# Changing an antibody against a YlmC/YmxH sporulation protein

The starting design is an antibody Fv modelled against a YlmC/YmxH family sporulation protein from Bacillota, with the heavy chain making most of the contact. All structures and binding outcomes here are computed, and none has been measured.

Target: MVKISDMREKEVINIRDGSRIGVIDDVEVDLGKGIVTAIIIPAPGKVFSFFGKNQDLVIHWKDILKIGIDIILVDLKEVE

Starting design: VH: QITLKESGPTLVKPTQTLTLTCTFSGFSLNTPDFGVSWIRQPPGKALEWLASILFSVKKNYNPSLKSRLTVTKDTSKNQVVLTMTNMDPVDTATYYCARLDADGNLYWGQGTLVTVSS VL: DIQMTQSPSSLSTSVGDRVTITCRASQDIDDDLAWYQQKPGKAPKLLIYDADTLASGVASRFSGSGSGTDFTFTISSLQPEDVATYFCQQYDSPPATFGQGTKLEIK

This is the structural model for those sequences.
């Protein structure tokens, strides 16, 4: 059993290059099915960034490889 | 203190590829939630956003220039690199890199003038 | 792309005067507008974001207002150090776009 609050203490690491992606702030839930569909990592800074609003990173559940004690391991390609 | 410095050629011939490097001091690029943008300003004209990289994986390009631009991060060298292909005299501009931190502060490099001429 | 049109293109006024610069967006951008100050040979400095919110460390004589398509930037009492070019920038829809600037001088 993993609480969302426990997940917020874990660092997200991308297996492709070992980069530190960040720490989750929120999740997406399918209320009809009662399942978590994605984790959300907040964008740095203000919404006044050069590329517009909604710059948070959404990582869909299919791209999550492992949720460990200290790390959430993901497999991410380039996204837009 | 954190600083950004743009480096690369100051004179480029038409059709050549421009490679610009943004080097960070006082800050490691292996930092979660980081963002870096490239912006240019032709002499006497408005700023134009070129490209951004967030989270090392989220890359955005100005649609009008997308086919000519590539942005990459080199964490081992503490650098972000912009490549722009098929340069033309209209691409003459001062090129800036800028960093957005987690507190919402926007830090700019000093800029580097790139002249495209025969 | 969203076009940003500034007015006037240049302005010359006296120390202590009230300065008003306007910016019009080609479509509704809510309040997703920033104002920048740029001095010759320097990178821009953020003054205002979200149309009316003063950035950290920025003097209170600077202010902004507006929403939708029409925005106003004001310097309540012009100081000698305010000589610069001022730009608006929208961040509602990609690509982010900038006004052509207003050059402010002291007579």
């Amino acid at each position: 059993m993993v609480k969302i609050s426990d997940m917020r203490e874990k660092e997200v690491i991308n297996i492709r290059d070992g980069s530190r992606i960040g720490v989750i702030d929120d999740v997406e839930v399918d209320l009809g099915k009662g399942i978590v569909t994605a984790i959300i990592i907040p964008a740095p800074g203000k919404v006044f960034s050069f590329f517009g609003k909604n710059q948070d990173l959404v990582i869909h559940w299919k791209d999550i490889l492992k949720i460990g004690i200290d790390i959430i391991l993901v497999d991410l390609k380039e996204v837009e | 203190q954190i600083t950004l410095k743009e480096s690369g050629p100051t004179l480029v011939k038409p059709t050549q590829t421009l490679t610009l490097t943004c080097t960070f001091s006082g800050f490691s690029l292996n930092t979660p939630d980081f963002g870096v943008s490239w912006i240019r300003q032709p002499p006497g004209k408005a700023l134009e956003w070129l490209a951004s990289i967030l989270f090392s994986v989220k890359k955005n390009y100005n649609p009008s220039l997308k086919s000519r631009l590539t942005v990459t991060k080199d964490t081992s060298k503490n650098q972000v690199v912009l490549t722009m292909t098929n340069m033309d005299p209209v691409d003459t501009a001062t090129y800036y890199c800028a960093r957005l931190d987690a507190d919402g502060n926007l830090y700019w490099g000093q800029g580097t003038l790139v002249t495209v001429s025969s | 792309d969203i076009q940003m049109t500034q007015s006037p293109s240049s302005l010359s006024t006296s120390v202590g005067d009230r300065v008003t610069i306007t910016c019009r967006a080609s479509q509704d951008i809510d309040d997703d507008l920033a104002w920048y100050q740029q001095k010759p040979g320097k990178a821009p400095k953020l003054l205002i974001y979200d149309a009316d919110t003063l950035a950290s460390g920025v003097a209170s004589r600077f202010s902004g207002s507006g929403s939708g398509t029409d925005f106003t930037f004001t310097i309540s009492s012009l100081q000698p150090e305010d000589v610069a070019t001022y730009f608006c920038q929208q961040y509602d829809s990609p690509p982010a776009t900038f006004g052509q600037g207003t050059k402010l001088e002291i007579k």

H: and L: mark heavy- and light-chain residues, numbered sequentially along each chain rather than by an antibody scheme. Unprefixed residues are the target's.

The target's F50 sits between the antibody chains, against H:W49, H:L106 and L:F98. In CDR-H2, H:F55 rests on I21, I41, P42 and L57, while H:K59 forms a salt bridge with E78. CDR-H1 meets R20.

Each candidate alters the working design, the best so far, and its changes carry forward only if predicted binding improves.

## Candidate 1

Problem: H:V57 contacts L57 and L76 and pairs backbones with V79; H:K58 grazes Q55, D56 and V79. Would H:V57->F + H:K58->H loosen the grip?

Solution: Yes, the predicted grip loosens greatly. No reliable pose emerges, so contacts cannot show which change is responsible.

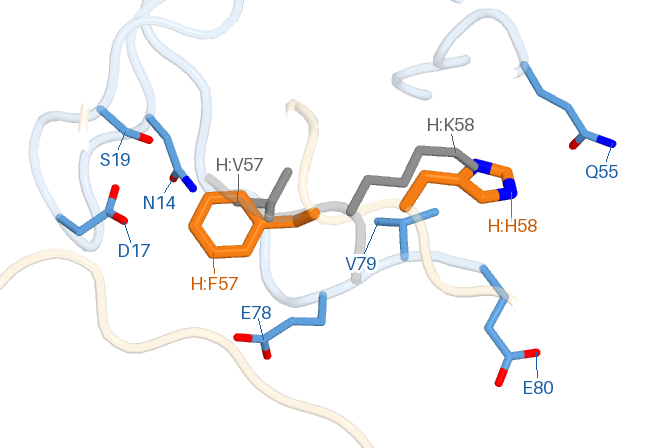
H:V57->F + H:K58->H near Q55 and V79, with old side chains gray, new ones orange and target residues blue. Throughout, dashed lines are the polar contacts of just the one model drawn; the discussion ignores those that don't recur across predictions.

## Candidate 2

Problem: H:S56 lightly touches S19, L:Y49 skims K46 and F48, and L:D92 grazes K53. True or false: H:S56->Y + L:Y49->S + L:D92->L favors binding?

Solution: False; predicted binding is about the same. Although H:K73 gains a salt bridge with D17, none of the new side chains engages firmly, which may explain the tie.

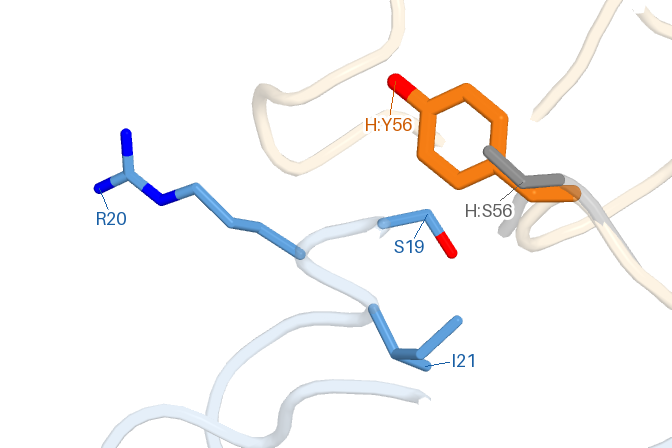
H:S56->Y beside S19, R20 and I21.

## Candidate 3

Problem: H:D33 has no steady contact, H:L54 rests on F51 and Q55, and H:K58 grazes Q55, D56 and V79. How does H:D33->Y + H:L54->I + H:K58->I rank?

Solution: Above the working design in predicted binding, so all three carry forward. H:I58 settles against L57 and V79, H:I54 keeps F51, and H:Y33 brushes I21. Isoleucine plausibly suits nonpolar L57 and V79 better than lysine, though no change is tested alone.

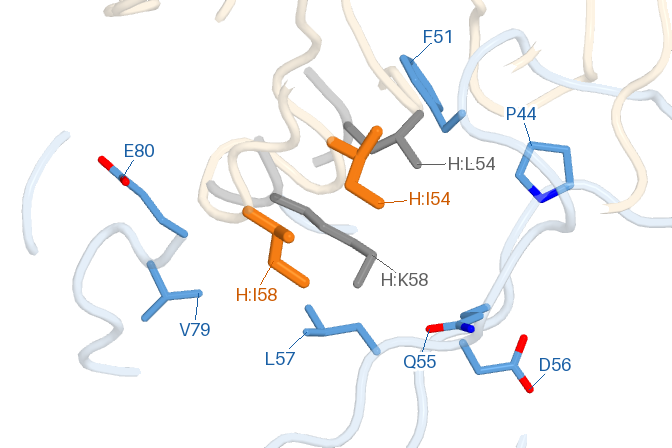
H:K58->I + H:L54->I near F51, L57 and V79.

## Candidate 4

Problem: L:A34 lies against F48, and L:D50 against K46. Does L:A34->I + L:D50->Q disrupt association?

Solution: No, modelled association is essentially unaffected. L:I34 meets F50 instead, while L:Q50 hardly reaches K46. Extra packing around F50 may offset the reduced lysine contact.

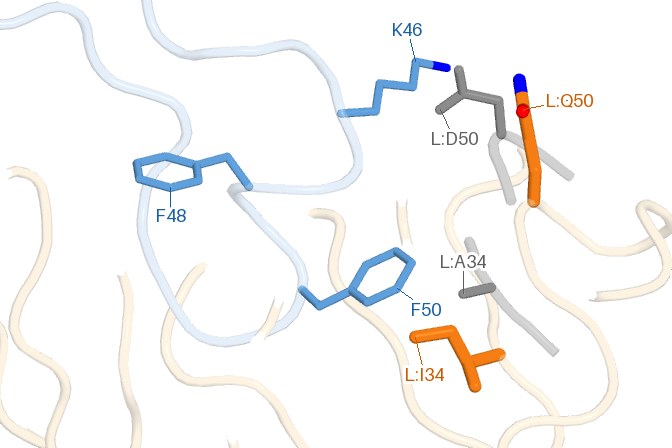
L:A34->I + L:D50->Q beside K46, F48 and F50.

## Candidate 5

Problem: H:G104, in CDR-H3, only brushes P44 and V47. Weaker or stronger with H:G104->D?

Solution: Stronger, by prediction, and the change is kept. Aspartate lies against K46 and hydrogen-bonds to its backbone, probably providing an anchor that glycine lacks. Elsewhere, H:F55 gains P44 and H:L100 gains F51, though H:K73 loses its salt bridge.

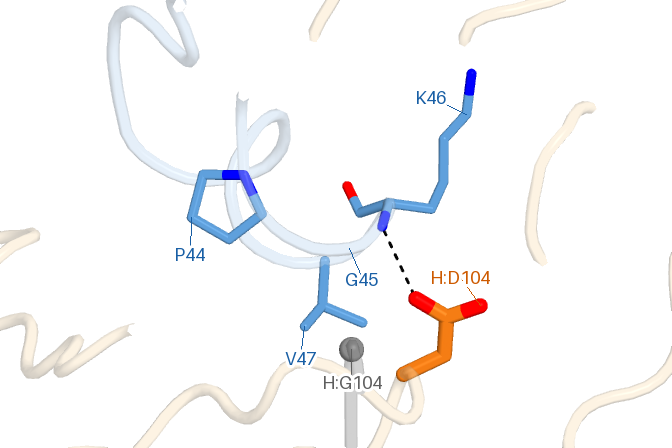
H:G104->D alongside P44, G45, K46 and V47.

## Candidate 6

Problem: H:L106, in CDR-H3, now rests on F51. Would H:L106->Y cost the antibody grip?

Solution: Yes, its computed grip loosens. Tyrosine bonds to the F48 backbone and contacts F50, but the pose shifts, and H:I39 and H:L100 lose F51. The larger, more polar side chain may fit poorly in this cleft.

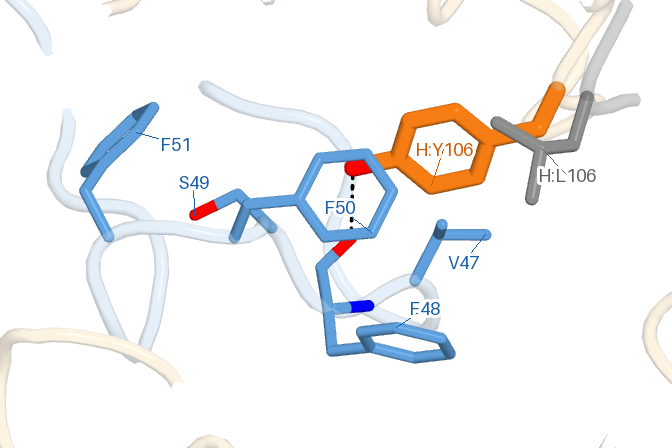
H:L106->Y near F48, F50 and F51.

## Candidate 7

Problem: H:Y33 now lies against G22, I41 and P44 and bonds to the I21 and V23 backbones; H:D104 holds K46. True or false: H:Y33->D + H:D104->G favors binding?

Solution: False; it is predicted to disfavor binding. H:D33 only grazes R20 and I21, and H:G104 skims P44. Candidate 5 suggests that losing H:D104 matters, while the tyrosine's share cannot be separated.

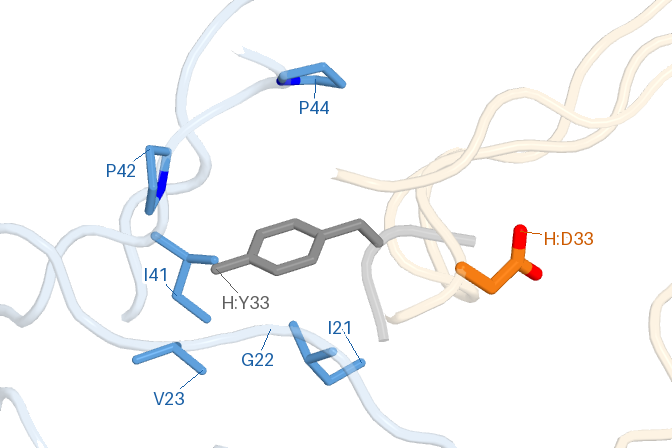
H:Y33->D beside I21, V23, I41 and P44.

## Candidate 8

Problem: H:Y33 occupies the patch around G22, I41 and P44, and L:Y91 contacts S49 and F50. Where does H:Y33->L + L:Y91->N rank?

Solution: Below the working design in predicted binding. The pose moves, leaving H:L33 just brushing R20, while L:N91 meets F48 and pairs backbones with K53. Losing either aromatic ring could unsettle the fit.

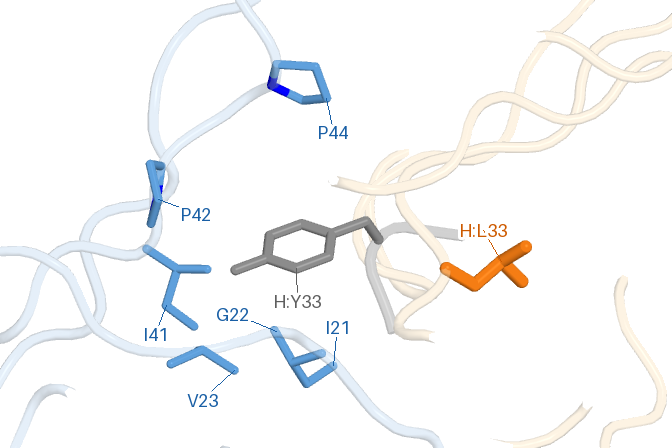
H:Y33->L near G22, I41 and P44.

## Candidate 9

Problem: L:Q89, in CDR-L3, hydrogen-bonds to the F50 backbone. Does L:Q89->L disrupt association?

Solution: Yes, modelled association is severely disrupted. Leucine touches F50, but its side chain cannot hydrogen-bond. Farther away, H:L100 loses F51 and H:V57 loses its bond to V79. Glutamine probably positions this target segment by satisfying a polar backbone group amid nonpolar neighbors.

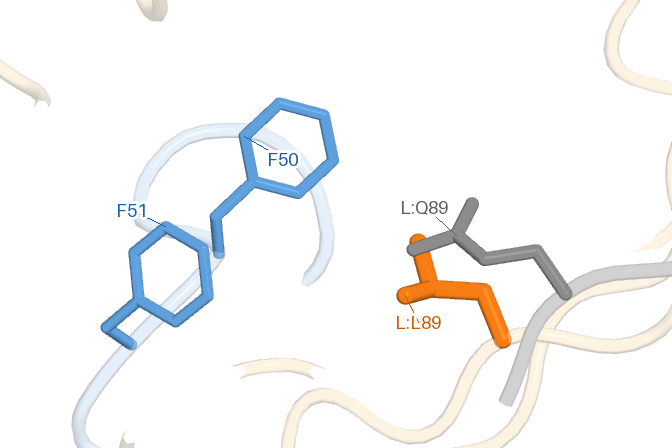
L:Q89->L beside F50 and F51.

## Candidate 10

Problem: H:Y33 bonds to the I21 and V23 backbones, H:L106 contacts F51, and L:P94 grazes G52 and K53. Weaker or stronger with H:Y33->F + H:L106->E + L:P94->A?

Solution: Far weaker, by prediction. In a shifted pose, H:F33 has no steady contact, H:E106 meets F48, and L:A94 meets F51. Removing the tyrosine hydroxyl or placing charge in a nonpolar cleft could be costly, but neither is isolated.

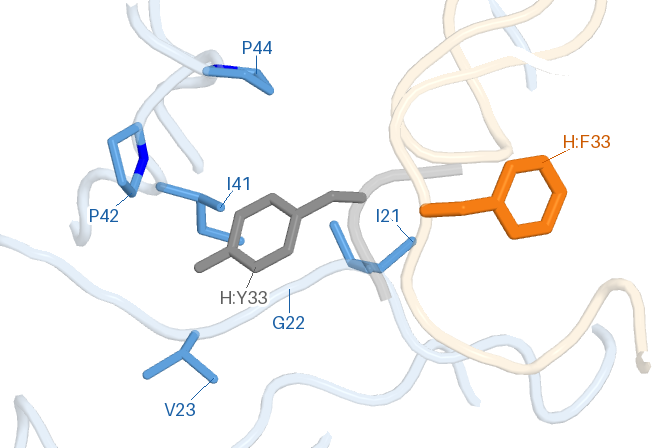
H:Y33->F near I21, V23 and P44.

## Candidate 11

Problem: In CDR-H1, H:L29 lacks steady contact, while H:N30 touches R20 and bonds to the G18 and R20 backbones. Would H:L29->I + H:N30->T loosen the grip?

Solution: No, the predicted grip tightens, and both changes join the working design. H:T30 lies against G18 and S19 and pairs backbones with R20; H:I29 brushes S19. H:S56 also gains a hydrogen bond to S19. Together, the changes may seat CDR-H1 more snugly along this target loop.

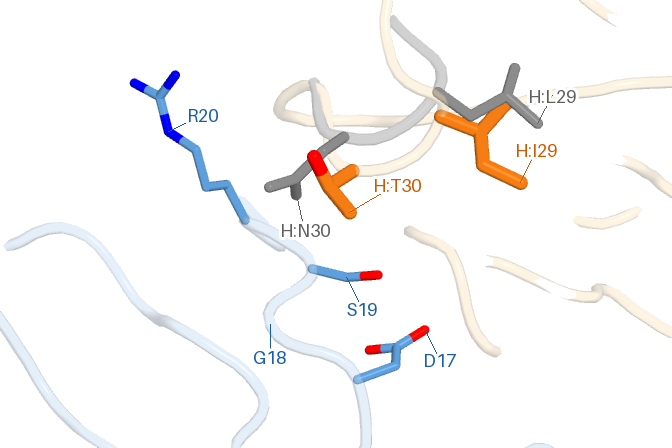
H:N30->T + H:L29->I alongside G18, S19 and R20.

## Candidate 12

Problem: H:G35 makes only glancing contact with F48. True or false: H:G35->H favors binding?

Solution: False; computed binding hardly moves. Histidine contacts F48 and bonds to the F48 and F51 backbones, but H:W49 and H:S52 lose their bonds to F51. The new bonds seem merely to replace old ones.

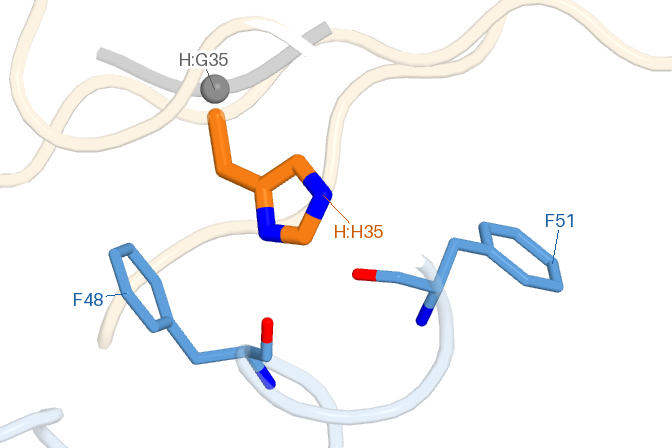
H:G35->H beside F48 and F51.

## Candidate 13

Problem: H:L100 contacts V47, F48 and F51, H:D104 bonds to the K46 and V47 backbones, and L:A96 touches F51. How does H:L100->M + H:D104->E + L:A96->I rank?

Solution: About level with the working design in predicted binding. Methionine and glutamate reproduce the old contacts, and L:I96 adds F50 as L:A34 loses it. Similar chemistry apparently does the same job.

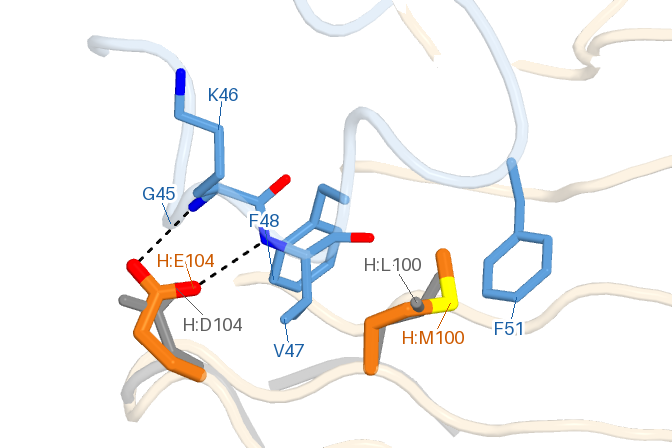
H:D104->E + H:L100->M near K46, V47, F48 and F51.

## Candidate 14

Problem: H:V57 rests on L76 and pairs backbones with V79. Does H:V57->Q disrupt association?

Solution: Yes, association is expected to suffer. Glutamine keeps the V79 bond, touches I21 and bonds to N14, but leaves L76. H:K59 also loses contact with E80. A compact nonpolar side chain probably fits better here.

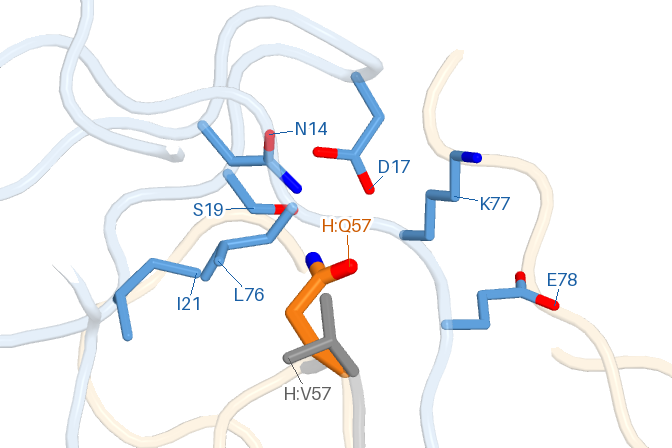
H:V57->Q among N14, I21 and L76.

## Candidate 15

Problem: H:Y33 and H:F55 both contact I41 and P44, with H:F55 also reaching A43 and L57. Weaker or stronger with H:Y33->V + H:F55->Y?

Solution: Much weaker, as modelled. H:Y55 adds hydrogen bonds to the target backbone, but H:V33 only grazes R20, the pose shifts, and H:T30 loses its R20 bond. Losing H:Y33 may outweigh the new bonds, though H:Y55 could contribute to the decline.

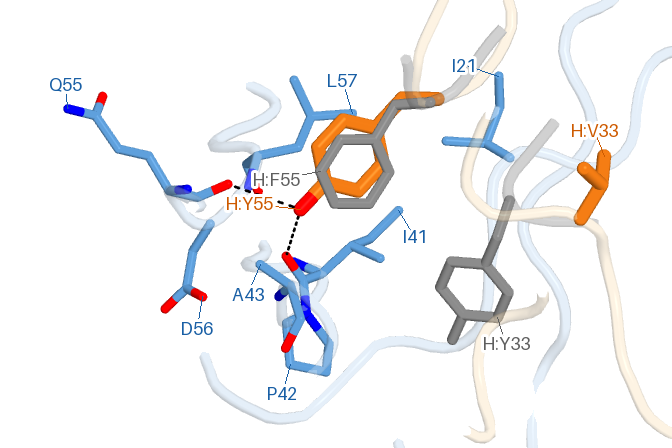
H:F55->Y + H:Y33->V near I21, I41, A43 and L57.

## Candidate 16

Problem: H:L100 touches V47, F48 and F51, while H:D104 holds the stretch from G45 to V47. Would H:L100->I + H:D104->Y lose grip?

Solution: No, the predicted grip stays about the same. H:I100 contacts V47, F50 and F51. H:Y104 meets V47 and F50 and retains the bond to the K46 backbone, suggesting that this bond matters more than negative charge.

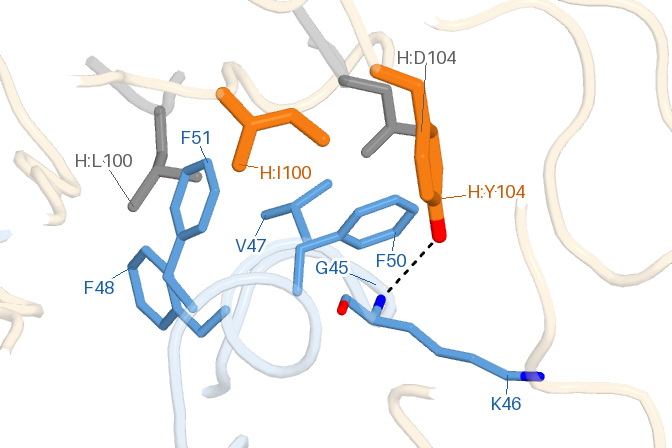
H:D104->Y + H:L100->I beside K46, V47, F50 and F51.

## Candidate 17

Problem: H:T31 brushes R20, while H:Y33 and H:F55 share the patch around I41 and P44. True or false: H:T31->W + H:Y33->L + H:F55->W favors binding?

Solution: False; predicted binding falls sharply. H:W31 still only brushes R20, and H:W55 keeps the old contacts while adding P42 and a bond to the Q55 backbone. H:L33 retains just P44. Its lost bonds to I21 and V23 are a plausible cause, though the tryptophans' bulk may also matter.

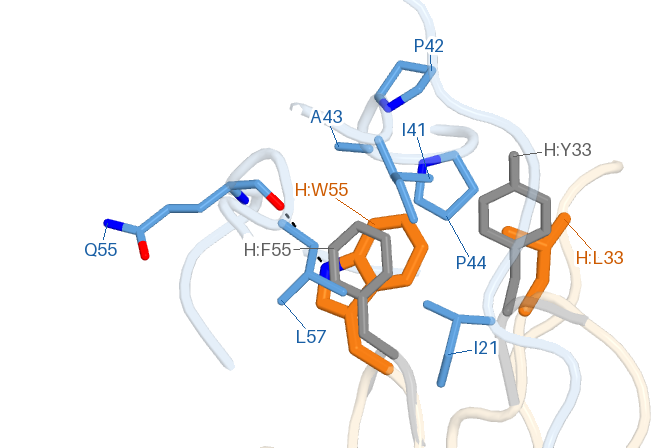
H:F55->W + H:Y33->L near I41, P44, Q55 and L57.

## What this target wants

The best design overall is candidate 11, predicted to bind far better than the start. It carries H:L29->I + H:N30->T + H:D33->Y + H:L54->I + H:K58->I + H:G104->D.

Final design: VH: QITLKESGPTLVKPTQTLTLTCTFSGFSITTPYFGVSWIRQPPGKALEWLASIIFSVIKNYNPSLKSRLTVTKDTSKNQVVLTMTNMDPVDTATYYCARLDADDNLYWGQGTLVTVSS VL: DIQMTQSPSSLSTSVGDRVTITCRASQDIDDDLAWYQQKPGKAPKLLIYDADTLASGVASRFSGSGSGTDFTFTISSLQPEDVATYFCQQYDSPPATFGQGTKLEIK

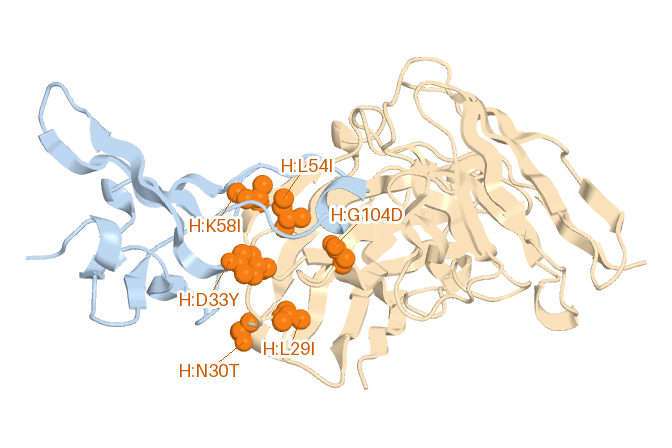
The whole final complex, with the target pale blue, the binder pale orange and side chains that differ from the start as orange spheres.

The predictions favor a largely nonpolar cleft for F48, F50 and F51, with leucine at H:106 and leucine, methionine or isoleucine at H:100. They also favor hydrogen-bond partners for the nearby target backbone: glutamine at L:89 for F50, and a side chain at H:104 that reaches K46. Aspartate serves there, as do glutamate and tyrosine in the combinations tried.

Around I41 and P44, the favored pair is H:Y33 and H:F55. Every candidate replacing that tyrosine fares worse, although each includes other changes. Compact nonpolar H:V57 and H:I58 suit L76 and L57, while H:T30, introduced with H:I29, follows the loop from G18 to R20. Heavy-chain lysines pair with D17, E78 and E80, but their importance is untested.

The predictions argue against removing the polar group at L:89, putting tyrosine at H:106 or putting glutamine at H:57. Less certainly, they disfavor charge at H:106 and bulk at H:57. Extra hydrogen bonds bring no expected gain when they displace existing ones or shift the pose.